# Nanobody mutations at an interface with Bradyrhizobium PetE

The target is the PetE protein of Bradyrhizobium.

Target sequence: MKLSLFFLASATTLGLCCDPVSAKTVSISIMSGPFRFEPQSVDANPGDTITWTNTTNTQHTISPDQDGAFPEKDPIESKETYSITVPANVGPLPYHCNFHPMNATINVVKP

Starting nanobody, numbered sequentially like the target: EVQLVESGGGLVQAGGSLRLSCVASGITLSNSAVAWYRQPPGNERDWVATIKKDLTWYADSVKGRFTVSRDNAKNTLYLQMNSLEPEDTATYYCWDYKKDIWGQGTLVTVSS

The two are predicted to dock like this:
């Protein structure tokens, strides 16, 4: 008896071609002592969610160094969160706080 | 060669007003986020207010009493302080985000 197993691989191959995007959430904390983004550098894929949590007792901003690289929002109050969808363009997205001397980078990489 | 110089501090009674100035040289303030900080005696520096483009932000403790502004022609940052309280006593500094530089500070003392 000959078992003809063909095409099981083709369905799996299609799934791998355009990883049906298990968009992931990358978490960043705003920390005190000193004020900083942690991690200071993260890798993310287009379409991922970046979520910042302000763990400090004061307000901060999350401001792209290049205007319009991602949406800037009103100050994030203590214990609040802010999220963006990672833009399509591959490359570094440096950002900072307008209130305190702190900066970080999102590295947009292809999956 | 890049420099920020604060002035306008002094002694004022509670309820009074002062206007602080921060003159920049070697940098154009309109191209940056610029801020006022204050350091109360024996304490750390605290953020007070920021201006960037047409946007302004204030610490909760000064909202409604302090106003930050900028004169681009004079490359000067201002802090108008009204309804001063003794807890506003501090050395006030200006800070430029883009160059990460500080002025030397100007002392404000608010007496009862």
């Amino acid at each position: 008896m000959k078992l003809s197993l063909f095409f099981l691989a083709s369905a799996t191959t299609l799934g791998l071609c355009c990883d049906p995007v298990s968009a992931k959430t990358v978490s960043i904390s705003i920390m005190s002592g000193p004020f900083r983004f942690e991690p200071q550098s993260v890798d993310a894929n287009p379409g991922d969610t970046i979520t910042w949590t302000n763990t400090t007792n004061t307000q901060h901003t999350i401001s792209p160094d290049q205007d319009g690289a991602f949406p800037e929002k009103d100050p994030i109050e203590s214990k609040e969160t802010y999220s963006i969808t990672v833009p399509a363009n591959v490359g570094p997205l440096p950002y900072h706080c307008n209130f305190h001397p702190m900066n970080a980078t999102i590295n947009v990489v292809k999956p | 060669e890049v420099q920020l110089v604060e002035s306008g501090g002094g002694l004022v009674q509670a309820g009074g007003s002062l206007r602080l100035s921060c003159v920049a040289s070697g940098i154009t303030l309109s191209n940056s986020a610029v801020a006022w900080y204050r350091q109360p005696p024996g304490n750390e520096r605290d953020w007070v207010a920021t201006i960037k483009k047409d946007l302004t932000w204030y610490a909760d403790s000064v909202k409604g009493r302090f106003t930050v502004s900028r004169d681009n022609a004079k490359n000067t940052l201002y802090l108008q302080m009204n309804s001063l309280e003794p807890e506003d006593t501090a050395t006030y500094y200006c800070w430029d985000y883009k160059k990460d530089i500080w002025g030397q500070g100007t002392l404000v003392t608010v007496s009862s």

All structures are computed, and every statement about binding is a prediction drawn from a modeled interface, not a measurement.

## CDR2 and CDR3 near target residues 96 to 101

The first candidate carries K52T+Y58P+D100T. In the starting nanobody, K52 in CDR2 hydrogen-bonds to target N98, the backbone of Y58 hydrogen-bonds to target Q59, and D100 in CDR3 grazes target P101. Predicted affinity falls sharply, and the complex cannot be modeled reliably. Threonine lacks lysine's reach and proline constrains the backbone, so either could be responsible. The starting design remains the reference, the best design so far, on which each candidate is built and against which it is compared.

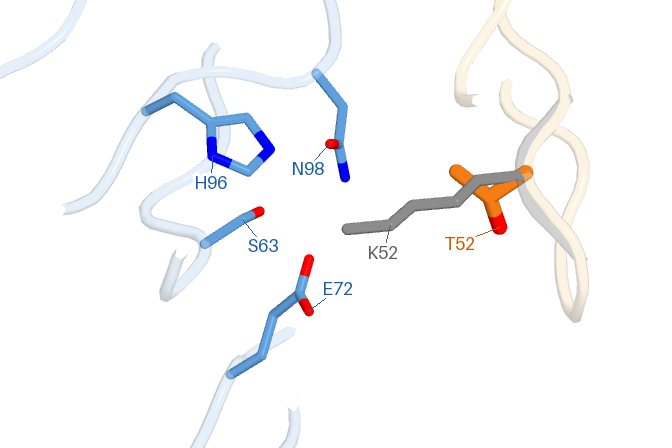
Binder K52T overlaid on the reference pose near target E72, H96 and N98, with the old side chain gray, the new one orange and target residues blue. In every panel, a dashed line is a polar contact in that particular model; a bond that most other predictions lack is treated as absent in the text.

K53R+W95Y+Y97H alters the binder's salt bridge from K53 to target D67, the packing of W95 against target H100 and P101, and Y97, which rests on target H96 and hydrogen-bonds to it and to target D65. This candidate is predicted to bind worse. R53 keeps the bridge, Y95 reaches only P101, and H97 lies against target H96 and N98 while bonding to the backbone of target C97 and N98. The binder shifts, gaining some contacts but losing those of A33 with target N98, W47 with target Q59 and T50 with target F99, a trade that seems unfavorable.

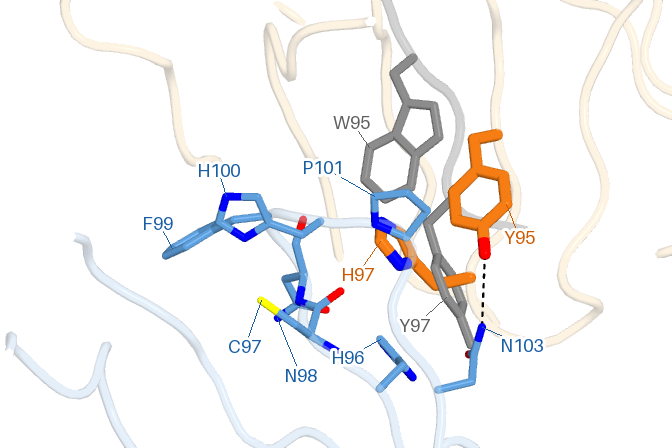
Binder Y97H and W95Y beside target residues H96 to P101.

W95L changes only the CDR3 tryptophan that lies against target H100 and P101. The result is a large fall in predicted affinity, with no dependable binding orientation. Leucine is still hydrophobic, which suggests that the site needs the breadth of the indole ring, a surface well suited to histidine and proline rings.

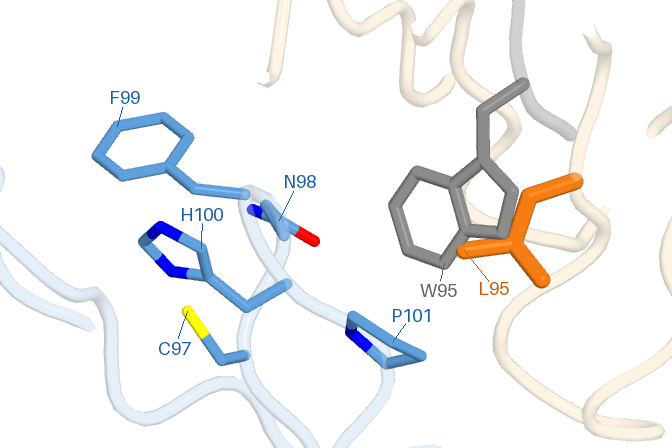
Binder W95L beside target F99, H100 and P101.

Next comes T50I+K53E+D100S. Binder T50 in CDR2 bonds to the backbone of target N98 and sits against target N98 and F99, while K53 pairs with target D67 and D100 brushes target P101. The candidate is predicted to bind far worse, and its placement is uncertain. Isoleucine adds bulk where a hydroxyl was, and glutamate may be repelled by the target's aspartate, but these effects cannot be separated.

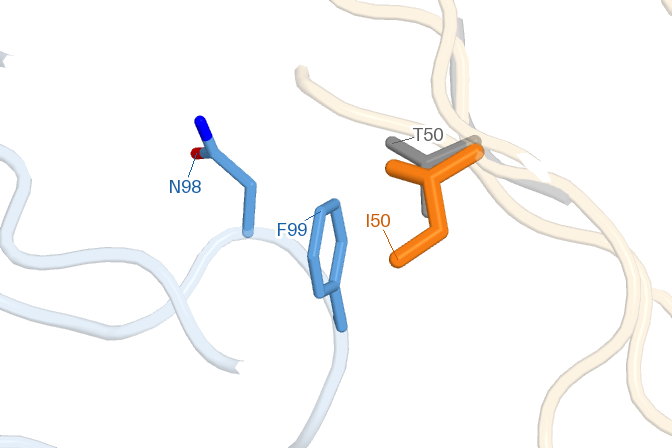
Binder T50I overlaid on the reference pose near target N98 and F99.

A33L+A59R+Y97E enlarges two binder alanines, A33 in CDR1 against target N98 and A59 in CDR2 in slight contact with target Q59. It also replaces the tyrosine bonded to target D65 and H96. Predicted affinity drops steeply, and no convincing complex emerges. Leucine may crowd target N98, and glutamate could put a negative charge close to target D65.

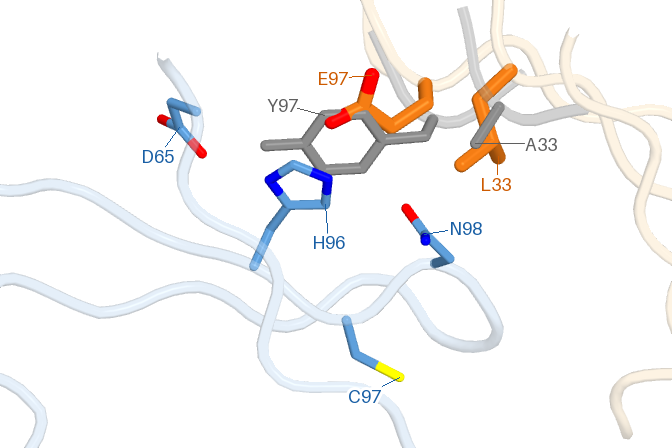
Binder Y97E and A33L near target D65, H96 and N98.

In T50I+Y97N+D100Q, the binder gives up the threonine against target N98 and F99, the tyrosine reaching target D65 and H96, and the aspartate beside target P101. Binding is predicted to be much worse, without a trustworthy geometry. T50I is common to two poor candidates, though neither isolates it. Asparagine may also be too short to engage target H96.

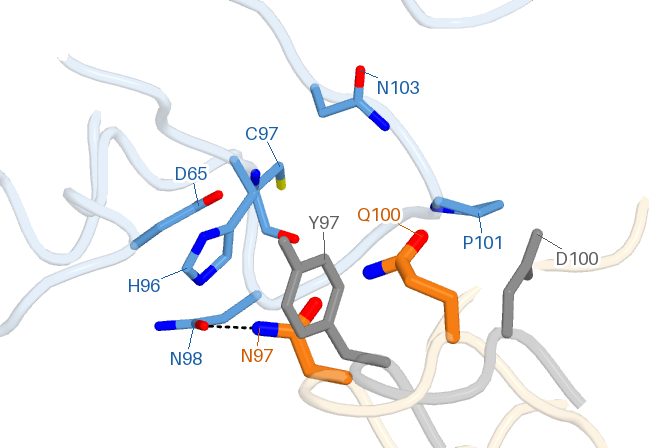
Binder Y97N and D100Q near target D65, H96 and P101.

## CDR2 positions 55 to 59 and the edge of CDR3

L55K replaces a CDR2 leucine that makes no consistent contact with the target. Predicted affinity rises. The new lysine forms a salt bridge with target D74, and binder W57 now also lies against that aspartate, although binder T50 loses its bond to the backbone of target N98. The gain probably comes from giving an idle position a long, positively charged side chain within reach of an acid. L55K is carried forward as the new reference.

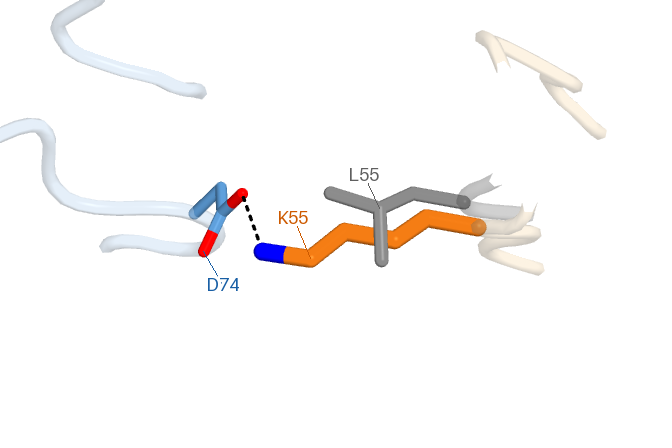
Binder L55K beside target D74.

A33G+W57K+Y58E removes the binder methyl group against target N98, the tryptophan covering target D74 and F99, and the tyrosine whose backbone bonds to target Q59. This combination is predicted to bind far worse and has no well-defined position on the target. Lysine could in principle pair with target D74, but it is probably a poor substitute for an aromatic face against F99. The other two mutations may contribute.

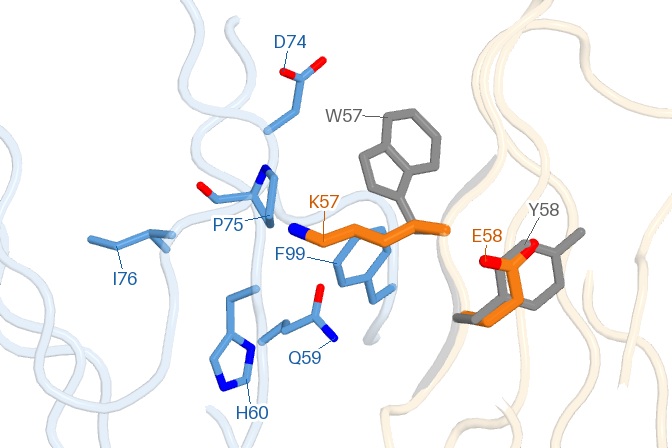
Binder W57K and Y58E overlaid on the reference pose near target Q59, D74 and F99.

D100E lengthens the CDR3 acid that only skims target P101. Predicted affinity falls. The glutamate keeps its charge but makes no lasting contact with the target. The loss of so marginal a contact does not readily explain the result.

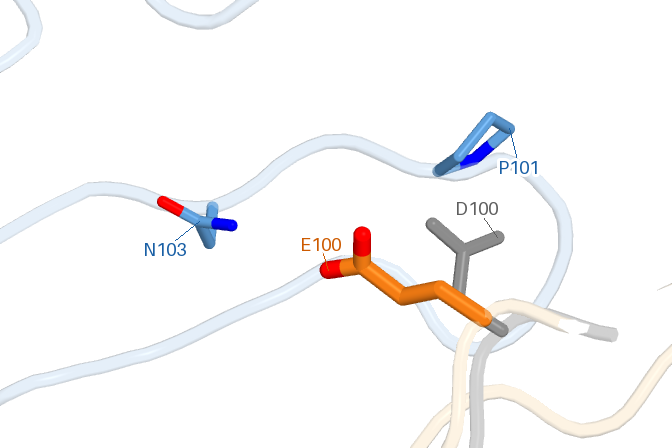
Binder D100E near target P101 and N103.

W57R+Y58I+A59G rewrites three consecutive binder residues: the tryptophan on target D74 and F99, and the two positions beside target Q59. A large loss of affinity is predicted, and the model offers no reliable arrangement. As with lysine, a positive charge at binder position 57 may not compensate for the missing ring, while glycine could loosen the neighboring backbone.

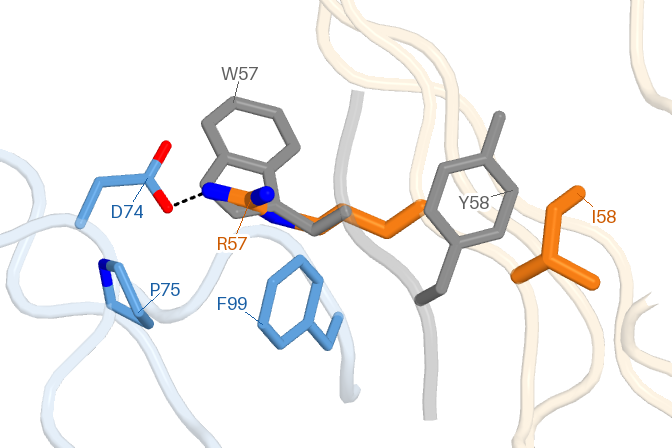
Binder W57R and Y58I near target D74, P75 and F99.

K53E+Y58F+D100F reverses the binder charge facing target D67, removes the hydroxyl from the residue whose backbone bonds to target Q59, and places a ring at the position bordering target P101. Predicted affinity is far lower, and the orientation is unresolved. Phenylalanine should still allow the backbone bond, so repulsion from target D67 or bulk at binder position 100 is a more plausible cause, though neither is tested alone.

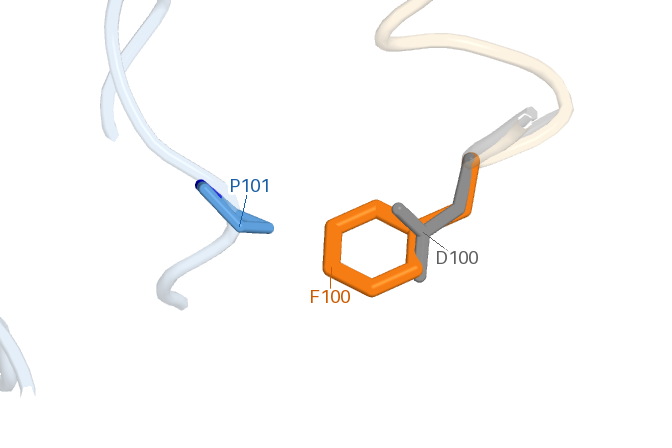
Binder D100F overlaid on the reference pose beside target P101.

## CDR1 and the aromatic contacts around target F99

N31G removes a CDR1 side chain that has no regular partner on the target. Predicted affinity is essentially unchanged. Glycine makes no steady contact either, consistent with a position outside the interface, and the mutation is not retained.

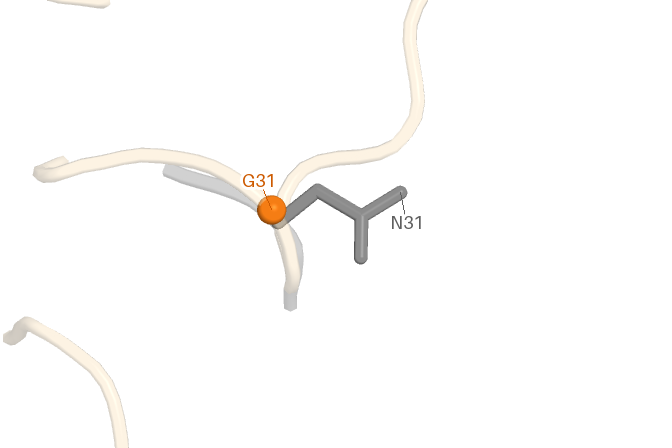
Binder N31G, with no target residue close enough to be drawn.

Y58H+W95K+Y97L replaces three binder aromatics. In the reference, Y58 bonds through its backbone to target Q59, W95 spans target F99, H100 and P101, and Y97 both rests on and bonds to target H96. The candidate is predicted to bind worse. H58 only grazes target Q59, K95 touches just P101, and L97 lies against target N98 instead of H96. Binder T50 recovers its bond to the target N98 backbone, but this apparently cannot offset two lost hydrogen bonds and reduced packing.

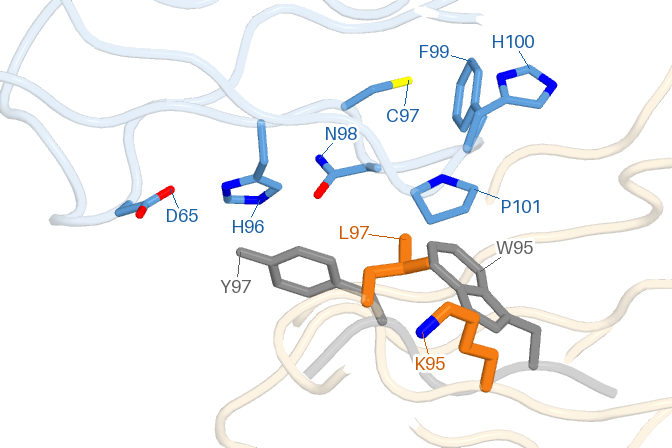
Binder Y97L and W95K near target H96, N98, F99 and P101.

T50W+K52L+W95S changes the binder threonine against target F99, the lysine that touches and bonds to target N98, and the tryptophan across target F99 to P101. Predicted affinity falls a long way, leaving no credible model of the complex. Serine offers even less surface at position 95 than leucine did. A tryptophan at position 50 may also be too large, and leucine cannot reproduce the lysine's hydrogen bond.

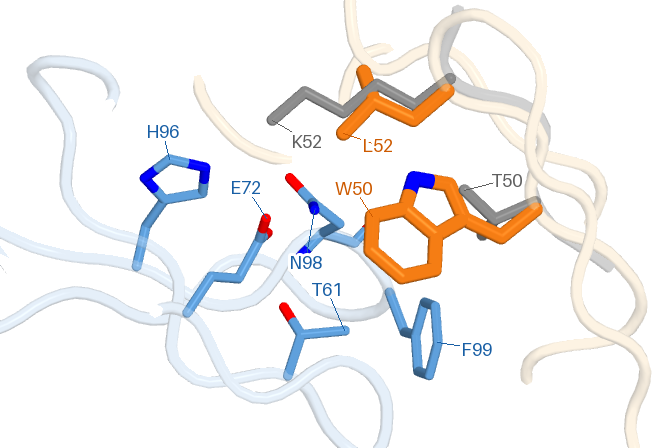
Binder T50W and K52L overlaid on the reference pose near target E72, N98 and F99.

W57V alters only the CDR2 tryptophan lying on target D74 and F99. The variant is predicted to bind far worse and cannot be placed with confidence. This single mutation establishes the predicted importance of W57, which the earlier combinations only suggested. Valine is nonpolar but presumably too small to cover both target residues.

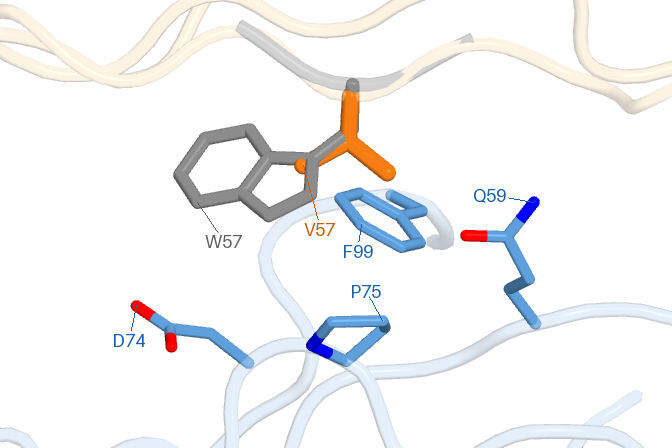
Binder W57V overlaid on the reference pose near target D74, P75 and F99.

## Polar positions in CDR2 and CDR3

D100N converts the binder acid at the margin of target P101 into an amide of similar size. The predicted affinity stays about level. Asparagine makes the same faint contact, which suggests that the charge matters little here. Together with D100E, this points to side-chain length as the more relevant property. The reference remains L55K.

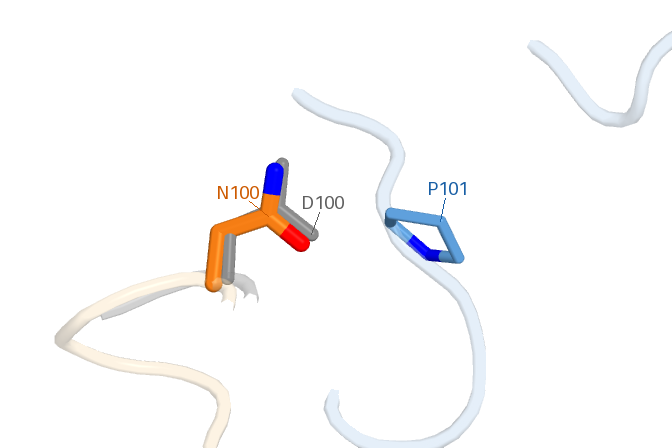
Binder D100N beside target P101.

A33L+K52S+K55N changes both the alanine and the lysine that contact target N98, along with the lysine paired with target D74. Binding is predicted to be far worse, and no clear pose is found. Asparagine cannot form the salt bridge, but the starting design has a defined pose without that bridge. Crowding by binder L33 or the short reach of S52 therefore probably contributes.

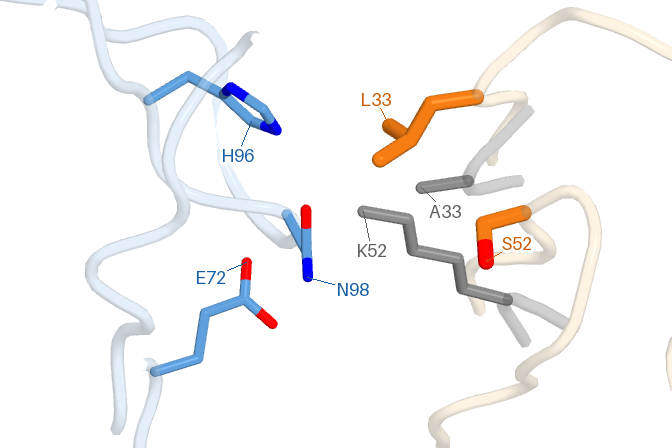
Binder A33L and K52S near target E72, H96 and N98.

K53G+Y97Q+D100N removes the binder lysine paired with target D67, replaces the tyrosine that rests on and bonds to target H96, and neutralizes the acid beside target P101. Predicted affinity rises greatly, and this candidate becomes the reference. G53 has no steady contact, Q97 preserves both interactions with target H96, and N100 still grazes target P101. Binder T50 regains its bond to the target N98 backbone, and K52 now forms a salt bridge with target E72.

Since D100N alone changes little, the gain probably involves K53G, Y97Q or the combination. Glycine may let CDR2 settle differently, and glutamine may offer the reach needed for target H96 with less bulk. The contacts do not fully explain the size of the improvement.

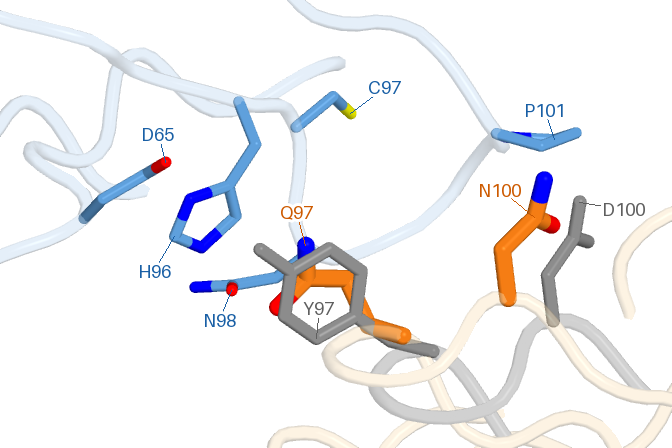
Binder Y97Q and D100N near target D65, H96 and P101.

## The resulting interface

The best design overall carries K53G+L55K+Y97Q+D100N. It is predicted to bind far better than the starting nanobody, and its interface is modeled with confidence.

Final sequence: EVQLVESGGGLVQAGGSLRLSCVASGITLSNSAVAWYRQPPGNERDWVATIKGDKTWYADSVKGRFTVSRDNAKNTLYLQMNSLEPEDTATYYCWDQKKNIWGQGTLVTVSS

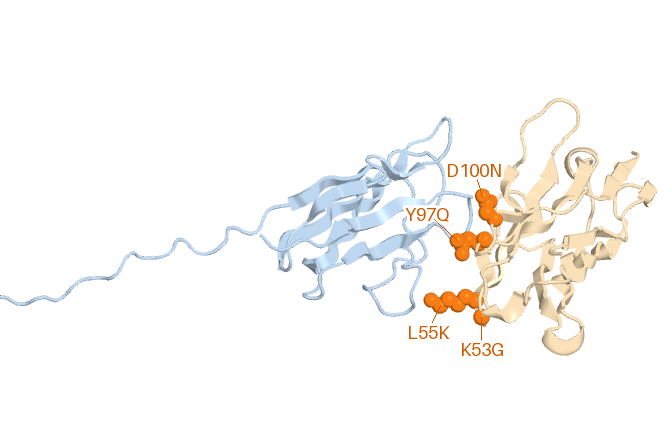
The whole final complex, with the target pale blue, the binder pale orange and side chains that differ from the start shown as orange spheres.

The predictions favor a binder that surrounds the target loop from N98 to P101 with aromatic side chains. Binder W57 covers target D74 and F99, and W95 spans target F99 to P101. These are the best-supported requirements, since a smaller aliphatic residue at either position alone causes a large predicted loss. In the binder framework, W47 lies against target Q59 and F99, and Y37 bonds to the F99 backbone, although neither is varied.

Around this core, the predictions favor small residues, A33 and T50, against target N98, a side chain such as Q97 that can both touch and hydrogen-bond to target H96, and retention of the backbone bond from Y58 to target Q59. Binder lysines 52 and 55 complement target E72 and D74. Of these preferences, only K55 is supported by a single mutation. The bridge to target D67 is dispensable in the best design.

The main change to avoid is replacing W57 or W95. The predictions also disfavor lengthening D100 to glutamate and, less certainly because they occur only in combinations, bulky residues at binder positions 33 and 50 or acidic ones at 53 and 97.